Minibinder against an amino acid-binding protein

The target is an amino acid-binding protein, and the sequence shown may be only one domain of it.

Target sequence: MPVKQITVFLENKCGRLASVTRVIGDQGINIRAFSVADTTDFGILRLIVNEPDRAYEALRKANFTVRMTEVIAVQIPDRPGGLADVLDLMQEAGINIEYMYAFVAQVSGDALAVFRVENTRVAEQLMLGKGIKVLSGEEVYNL

The site centers on an exposed target strand, R32 to T39, with F34 and V36 as greasy landmarks and D38 as an acidic one. Beside it lie a helix (L17, A18, T21), the N30–I31 loop and a second strand edge, Y101 to V104, that runs into A105.

The binder is a 67-residue minibinder. In the starting design, two elements met the target. The binder's third strand (around residues 29–38) lay along the target strand, with backbone H-bonds from R30 to D38 and from F32 to V36. Its first helix (residues 50–65) covered F34, T21 and L17, while N50 and R53 bonded to the N30–I31 loop region.

Starting design: SREVRSVRRSSADGRVSLDLRIFEHADGSRVFLPPVNPESGSPADDRAANALRLWALRFIAEYMANN

Co-folded model of the target and the binder:
């Protein structure tokens, strides 16, 4: 099963981002990965947590603009160029990557990265067909 | 884009650390990436990693307000 990412759209970025940490912390929800991107006008928080449905509902009830987004979690081969190899496979297969971010650097020599792609099932099948591990949602939530 | 800052914080026992990396694009937009390393999977290390991630989010909020 694909990984559920929570995407939070942040107007008034600095105060709202701090408020997200309070909402998540008060629920006892663990963050497995995140990235933040911002522009002059707004910020985007991307969260992977151990209890995505609870986190989504808590943030929605706290009046955040949130979406549930489907992503894949890929174990990057532990070698020079391992990330580039994954990116090349996706490009060669015509898979558009909307964004990516790493969330575990070199745990046991392996890195884990999240990819947002248009068709997660196609990307998952491609990676598995090349012997590249794709983590299930359960595997990511229970890391 | 280029890395403009890196901030590292470790758990009290030093077993878990987070390395917050801040990137800035030519148009002034920014990306904040906080890999955690290493992590044993023990309950204590899981709690430390989560605390570091919460700290990183608060750091980013303050960074955005002041930069």
């Amino acid at each position: 099963m694909p990984v559920k990412q929570i995407t939070v759209f942040l107007e008034n970025k600095c105060g709202r981002l701090a408020s997200v940490t309070r909402v998540i912390g008060d629920q006892g929800i663990n963050i497995r990965a995140f990235s933040v991107a911002d522009t002059t006008d707004f910020g985007i928080l991307r969260l992977i947590v151990n209890e995505p449905d609870r986190a989504y509902e808590a943030l929605r009830k706290a009046n955040f603009t949130v979406r549930m987004t489907e992503v894949i979690a890929v174990q990057i081969p532990d070698r020079p160029g391992g990330l580039a190899d994954v990116l090349d496979l996706m490009q060669e297969a015509g898979i558009n990557i909307e964004y990516m971010y790493a969330f575990v650097a070199q745990v046991s020599g392996d890195a884990l990265a999240v990819f947002r792609v248009e068709n997660t099932r196609v990307a998952e099948q491609l990676m598995l067909g090349k012997g590249i591990k794709v983590l299930s949602g359960e595997e990511v939530y229970n890391l | 884009s280029r890395e403009v800052r890196s901030v590292r914080r470790s758990s009290a026992d030093g077993r878990v650390s987070l390395d917050l990396r801040i990137f800035e694009h030519a148009d002034g937009s920014r990306v904040f990436l906080p890999p955690v390393n290493p992590e044993s999977g023990s309950p204590a290390d899981d709690r430390a990693a989560n605390a570091l991630r919460l700290w990183a989010l608060r750091f980013i909020a303050e960074y955005m307000a002041n930069n």

Every structure and every verdict below, better or worse, came from computation; none was checked at the bench, so real binding remains unknown. Each trial was compared with the incumbent, the best design up to that point.

Trial 1. The mutation was M64→R, near the end of the binder's helix. M64 packed against the target's K13 and D38. The M64R variant was predicted to show better binding, and it became the incumbent. R64 still lay against K13 but now formed a salt bridge with D38. The likely reason is charge: arginine can pair with the acid, and methionine cannot.

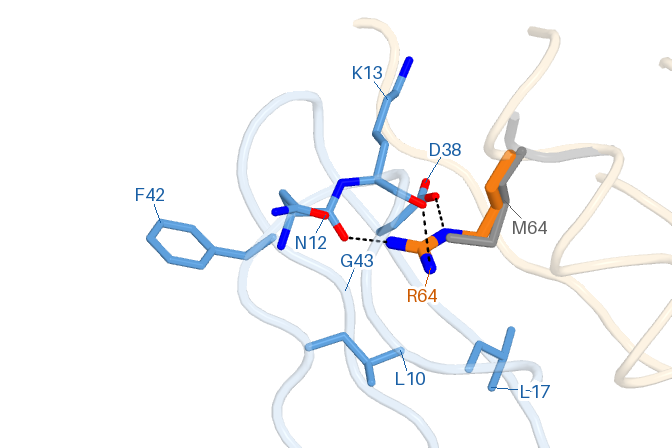
M64→R beside target residues K13 and D38, with the old side chain gray, the new one orange and the target blue. Dashes in these pictures mark polar contacts in a single prediction; the description keeps to bonds found in a majority of the models.

Trial 2. Four mutations went in together: P34→L + P38→S + R53→F + R64→L. P34 packed on the target's F34, and P38 just reached Q106. The R53 side chain H-bonded to the backbone of I31 and R32, and R64 held its salt bridge with D38. P34L + P38S + R53F + R64L / the target: strongly unfavorable, by prediction. The incumbent stayed. The model gave no dependable placement for the variant, so no new contacts can be read. Two of the swaps removed positive charges that had polar partners, which may have contributed, but the trial cannot separate the four.

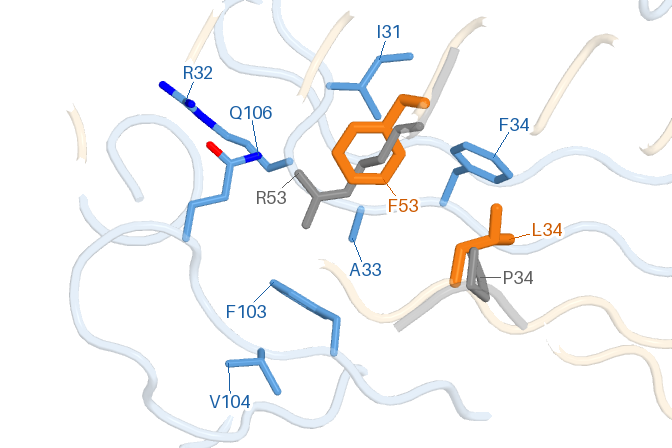
R53→F and P34→L near target residues I31, R32 and F34.

Trial 3. The mutation was N37→F, at the far end of the binder's strand, where N37 lightly met the target's A105 and Q106. Engineered into the incumbent, the N37F mutation was predicted to loosen binding to the target severely, and it was dropped. F37 kept no lasting contact with the target. A large aromatic side chain may simply have found no place there in this version of the binder.

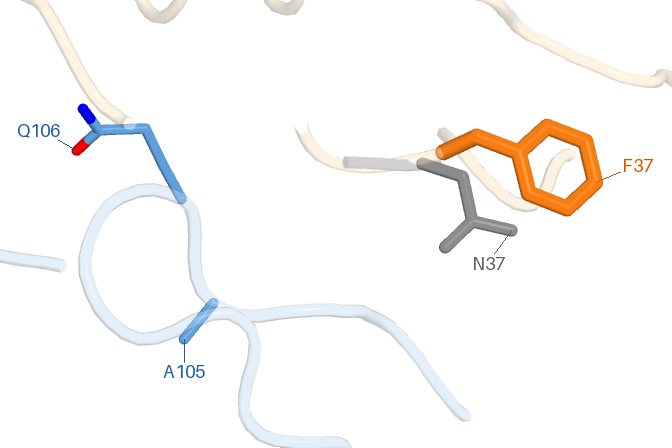
N37→F near target residues A105 and Q106.

Trial 4. The set was V36→H + R53→Y + I60→V + A61→M. The binder's V36 made a backbone H-bond with A105, and R53 bonded to the loop backbone as before. I60 packed on L17, F34 and V36 of the target, and A61 on L17 and A18. In the event of V36H + R53Y + I60V + A61M, affinity for the target would probably decrease, and by a wide margin; the incumbent was kept. M61 reached more of the target (L10, L17, V36, L45), but the H-bonds at positions 36 and 53 were gone and V60 no longer touched L17. Those losses may have outweighed the added greasy contact, though no single mutation can be blamed.

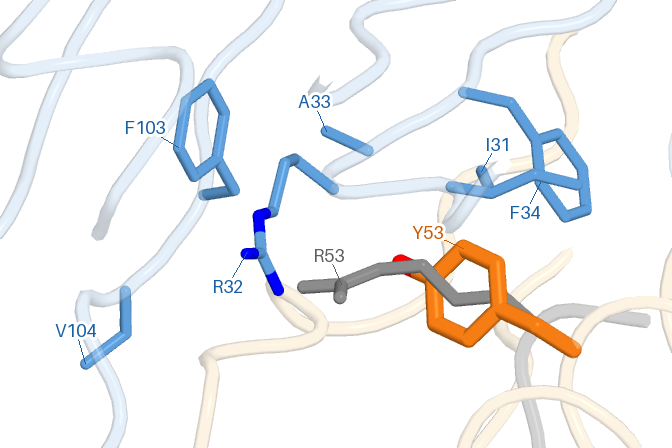
R53→Y near target residues I31, A33 and F34.

Trial 5. The set was D13→S + V31→D + P35→A + G41→R. D13 and G41, both in loops, had no steady contact with the target. V31 skimmed V36 and A37, and P35 skimmed F103. The D13S + V31D + P35A + G41R variant was predicted to show better binding, and all four mutations were carried forward in the new incumbent. The new contacts were light: D31 came near R46, A35 near A102 and A105, and R41 near L143. Opposite charges at D31 and R46 may have helped, but the credit belongs to the set.

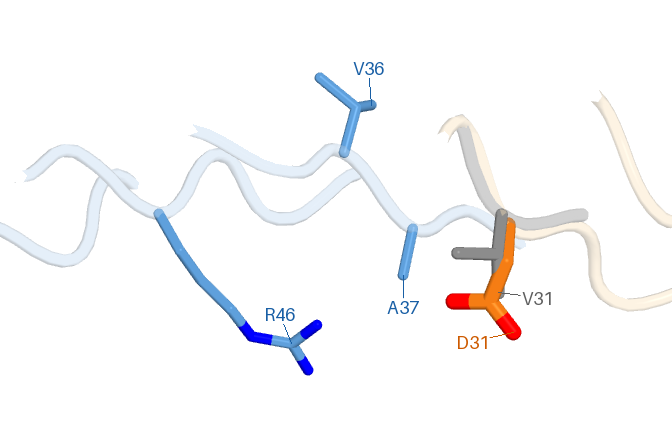
V31→D near target residues V36, A37 and R46.

Trial 6. N37→F was tried again, now on the newer incumbent, where N37 packed on A105. N37F / the target: no effect, as predicted, and the incumbent stood. F37 packed on A105 just as asparagine had. The same mutation had been heavily penalized in trial 3, so its cost seems to depend on the surrounding design.

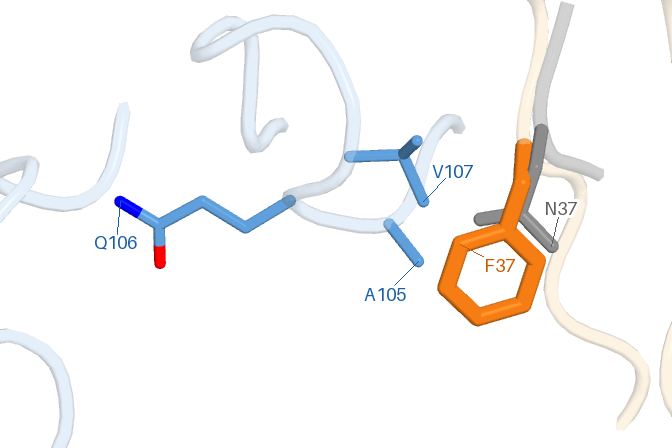
N37→F on the later design, near target residues A105, Q106 and V107.

Trial 7. The set was S29→R + F32→L + R41→L + A56→K. S29 brushed D38 and T39, and R41 brushed L143. F32 packed on V36 and D38 while its backbone bonded to V36, and A56 packed on F34. Engineered into the incumbent, these four mutations were predicted to loosen binding to the target drastically, and they were rejected. The complex had no trustworthy modelled arrangement. K56 would put a charge where alanine had met the aromatic F34, a plausible problem but not an isolated one.

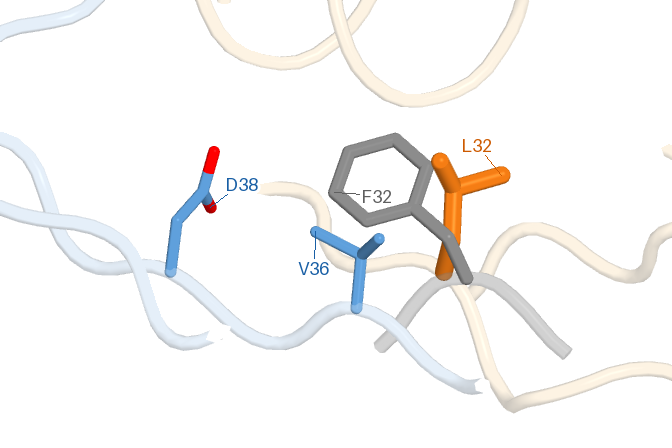
F32→L, laid onto the earlier design's pose, near target residues V36 and D38.

Trial 8. The mutation was L57→M, mid-helix, where L57 packed on T21 and F34. In the event of L57M, affinity for the target will probably stay put; the incumbent was retained. M57 touched more residues (V20, T21, F34, L45, L47), and the binder's D46 gained a salt bridge with R32. One nonpolar side chain replaced another, which fits a neutral result, although the extra contacts brought no predicted benefit.

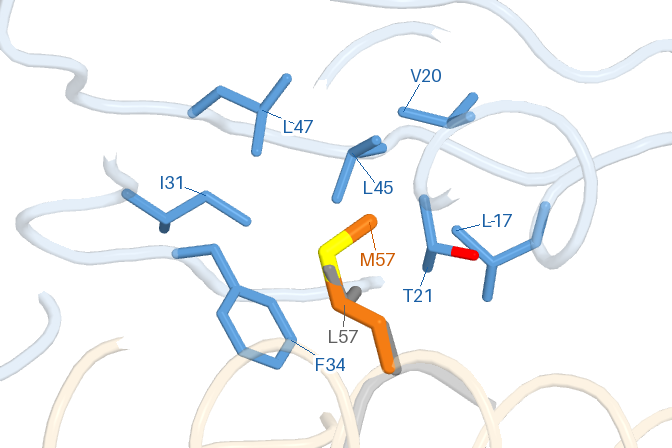
L57→M near target residues V20, T21, F34, L45 and L47.

Trial 9. The set was R30→F + L33→R + A61→L + R64→P. R30 held D38 through a salt bridge and a backbone H-bond, and R64 made a second salt bridge to the same acid. L33 grazed S35 and Y101, and A61 packed on L17 and A18. The R30F + L33R + A61L + R64P variant was predicted to show far poorer binding, and the incumbent remained. No reliable pose emerged. Both of D38's positive partners were removed at once, a likely contributor among four changes.

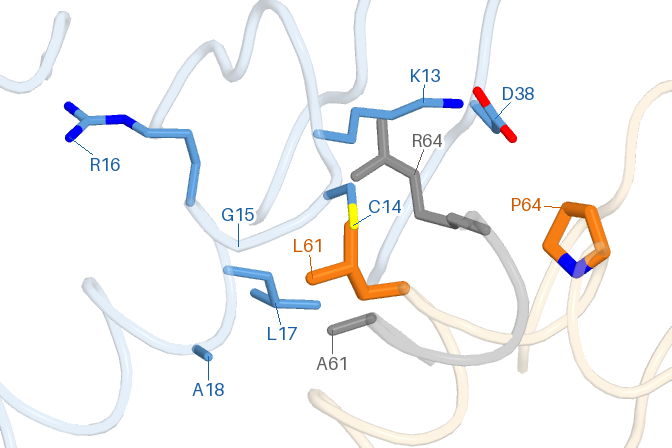
A61→L and R64→P near target residues L17, A18 and D38.

Trial 10. The mutation was D19→R, on the binder's second strand, away from the target. D19R / the target: unfavorable, by prediction, and it was not adopted. R19 made no steady contact either, so the interface does not explain the result.

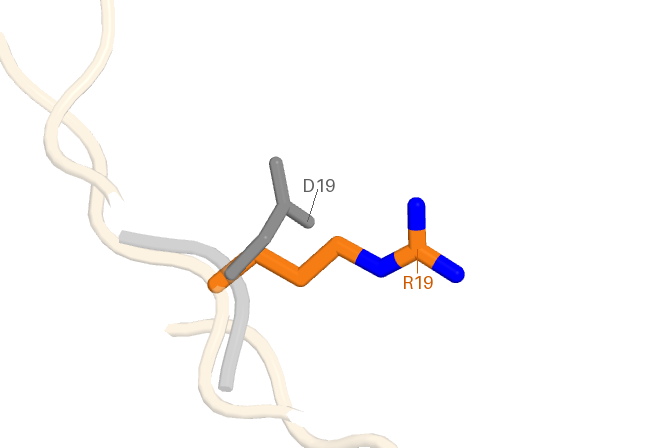
D19→R, with no target residue close enough to be drawn.

Trial 11. The set was F32→I + A35→M + R41→F + L54→F. F32 paired with V36 as before, A35 and R41 made only light contacts, and L54 packed on T21. Engineered into the incumbent, the four mutations together were predicted to preserve binding to the target, so nothing was carried forward. I32 kept the backbone H-bond, M35 and F41 spread over the V104 region, and F54 reached I24, G25 and I31. The larger nonpolar side chains were accommodated, yet their added contacts yielded no predicted gain.

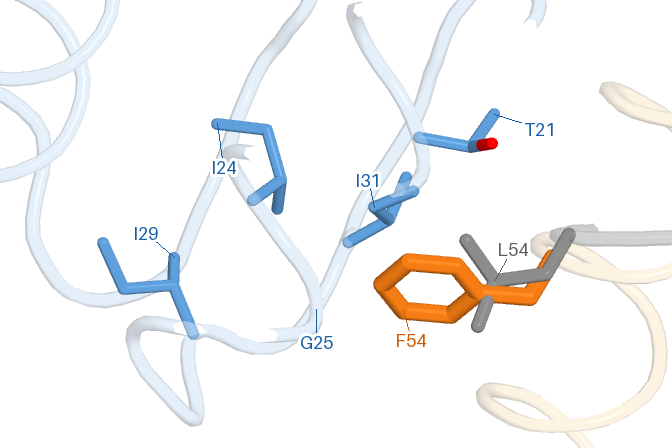
L54→F near target residues T21, I24, G25 and I31.

Trial 12. The set was F32→Y + P38→R + L57→Q + A61→R. F32 packed on V36 and D38, P38 on V104, L57 on T21 and F34, and A61 on L17 and A18. In the event of F32Y + P38R + L57Q + A61R, affinity for the target would probably decrease greatly; the incumbent was kept. The model could not place the variant with confidence. Q57 and R61 would bring polarity and charge to a mostly nonpolar patch, which may be part of the cause.

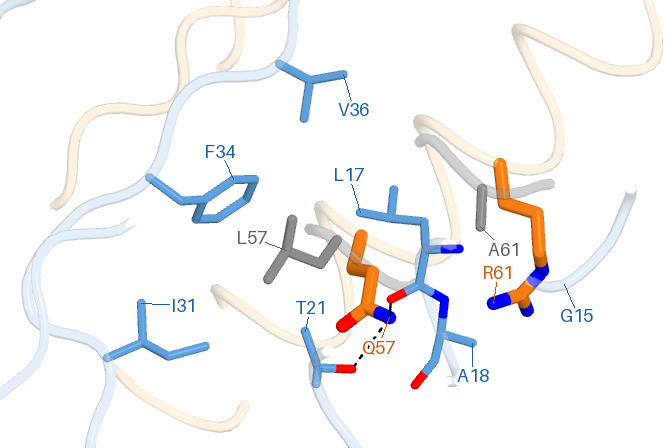
L57→Q and A61→R near target residues L17, A18, T21 and F34.

Trial 13. The set was F32→Y + A35→N + V36→G + R58→V. F32 made its usual contacts, the binder's V36 held A105 through a backbone H-bond, and A35 and R58 touched the target only lightly. The F32Y + A35N + V36G + R58V variant was predicted to show poorer binding and was set aside. Y32 kept its backbone H-bond and added another H-bond to D38. Meanwhile G36 lost the bond to A105, and R30 lost its salt bridge with D38. Those lost polar links may outweigh the one gained.

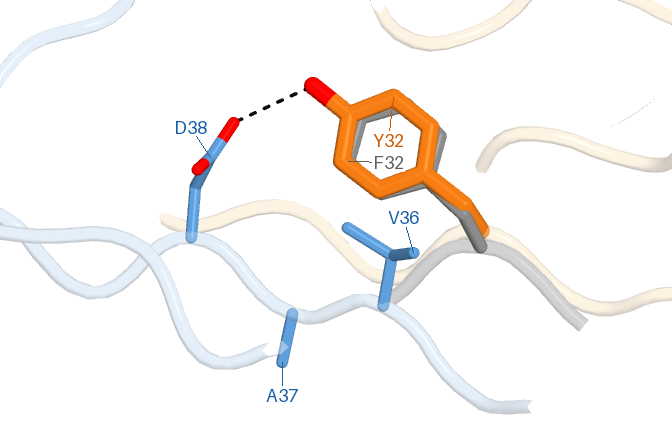
F32→Y near target residues V36 and D38.

Trial 14. The mutation was P38→R, at the strand's end, where P38 packed on V104. P38R / the target: no effect, as predicted, and the incumbent stayed. R38 only skimmed Q106, V107 and L143, and N37 lost its packing on A105. This edge contact seems to matter little, so P38R alone probably does not account for trial 12.

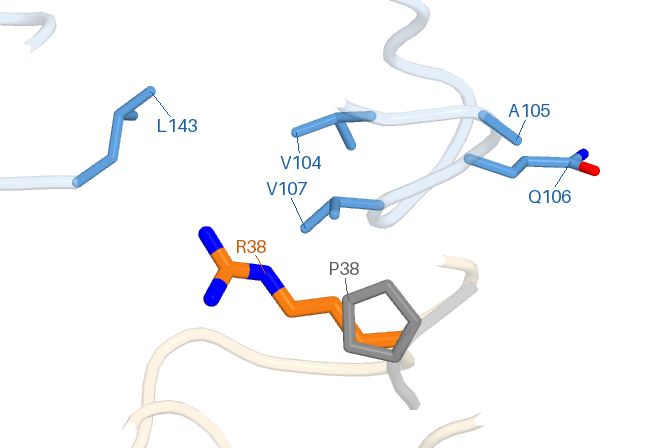
P38→R near target residues V104, Q106, V107 and L143.

Trial 15. The mutation was L33→F, mid-strand, where L33 lightly touched S35 and Y101. Engineered into the incumbent, the L33F mutation was predicted to loosen binding to the target, and it was discarded. F33 actually packed more fully on S35 and Y101, so the contacts do not explain the loss.

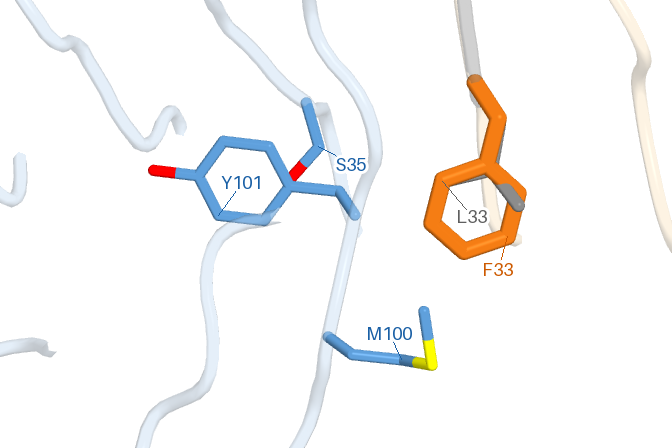
L33→F near target residues S35 and Y101.

Trial 16. The mutation was R30→D, at the residue that joined D38 by salt bridge and backbone H-bond. In the event of R30D, affinity for the target would probably decrease sharply; the incumbent was unchanged. No convincing pose was found. Reversing the charge would set acid against acid at D38, the likely reason.

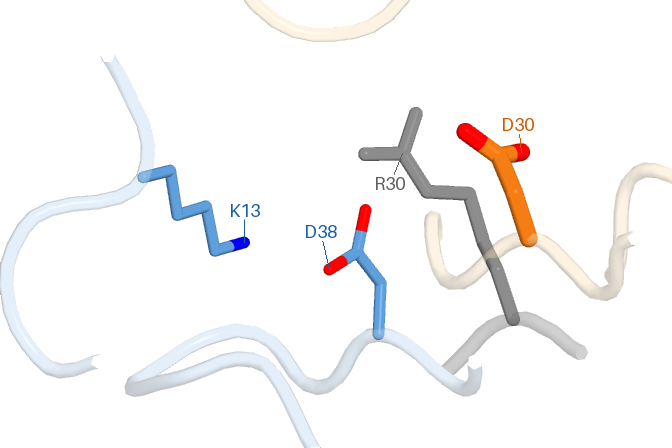
R30→D near target residues K13 and D38.

The overall best was therefore the design from trial 5, carrying M64→R, D13→S, V31→D, P35→A and G41→R. It was predicted to bind far better than the start.

Final design: SREVRSVRRSSASGRVSLDLRIFEHADGSRDFLPAVNPESRSPADDRAANALRLWALRFIAEYRANN

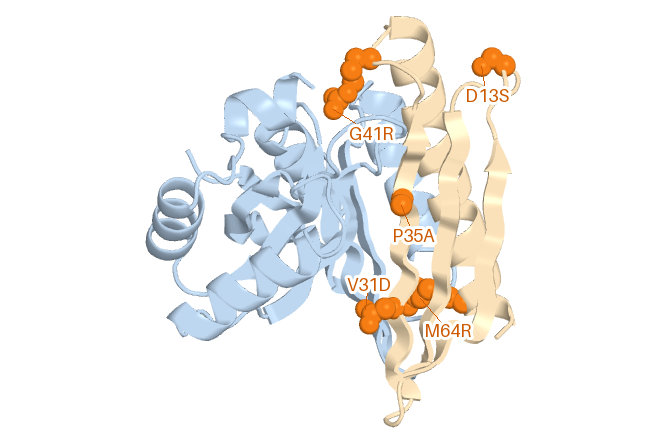
The whole final complex, with the target pale blue, the binder pale orange and the side chains that differ from the start as orange spheres.

What this target wants from a binder, as far as the predictions favor anything, is first a positive charge facing D38. Arginine at 64 was predicted to help on its own, and reversing the charge at 30 was heavily penalized on its own. Next comes a strand laid along the target's own, with backbone H-bonds from 30, 32 and 36 to D38, V36 and A105. A nonpolar residue suits position 32: isoleucine was tolerated within a neutral set, while leucine and tyrosine appeared only in sets that fared worse.

On the helix, the predictions favor small or nonpolar side chains at 54, 56, 57, 60 and 61, facing T21, F34, L17 and A18. Methionine could stand in at 57. Polar or charged replacements at 56, 57 and 61 appeared only in failed sets, as did larger nonpolar ones at 61, so caution is reasonable but unproven. R53, bonded to the backbone of I31 and R32, is best left alone, with the same doubt.

The strand's end is more forgiving: P38→R was neutral, and N37→F was neutral or harmful depending on the design around it. Avoid acids facing D38, phenylalanine at 33, and the assumption that more contact will bring a better predicted result. Residues far from the target deserve care too, as D19→R showed.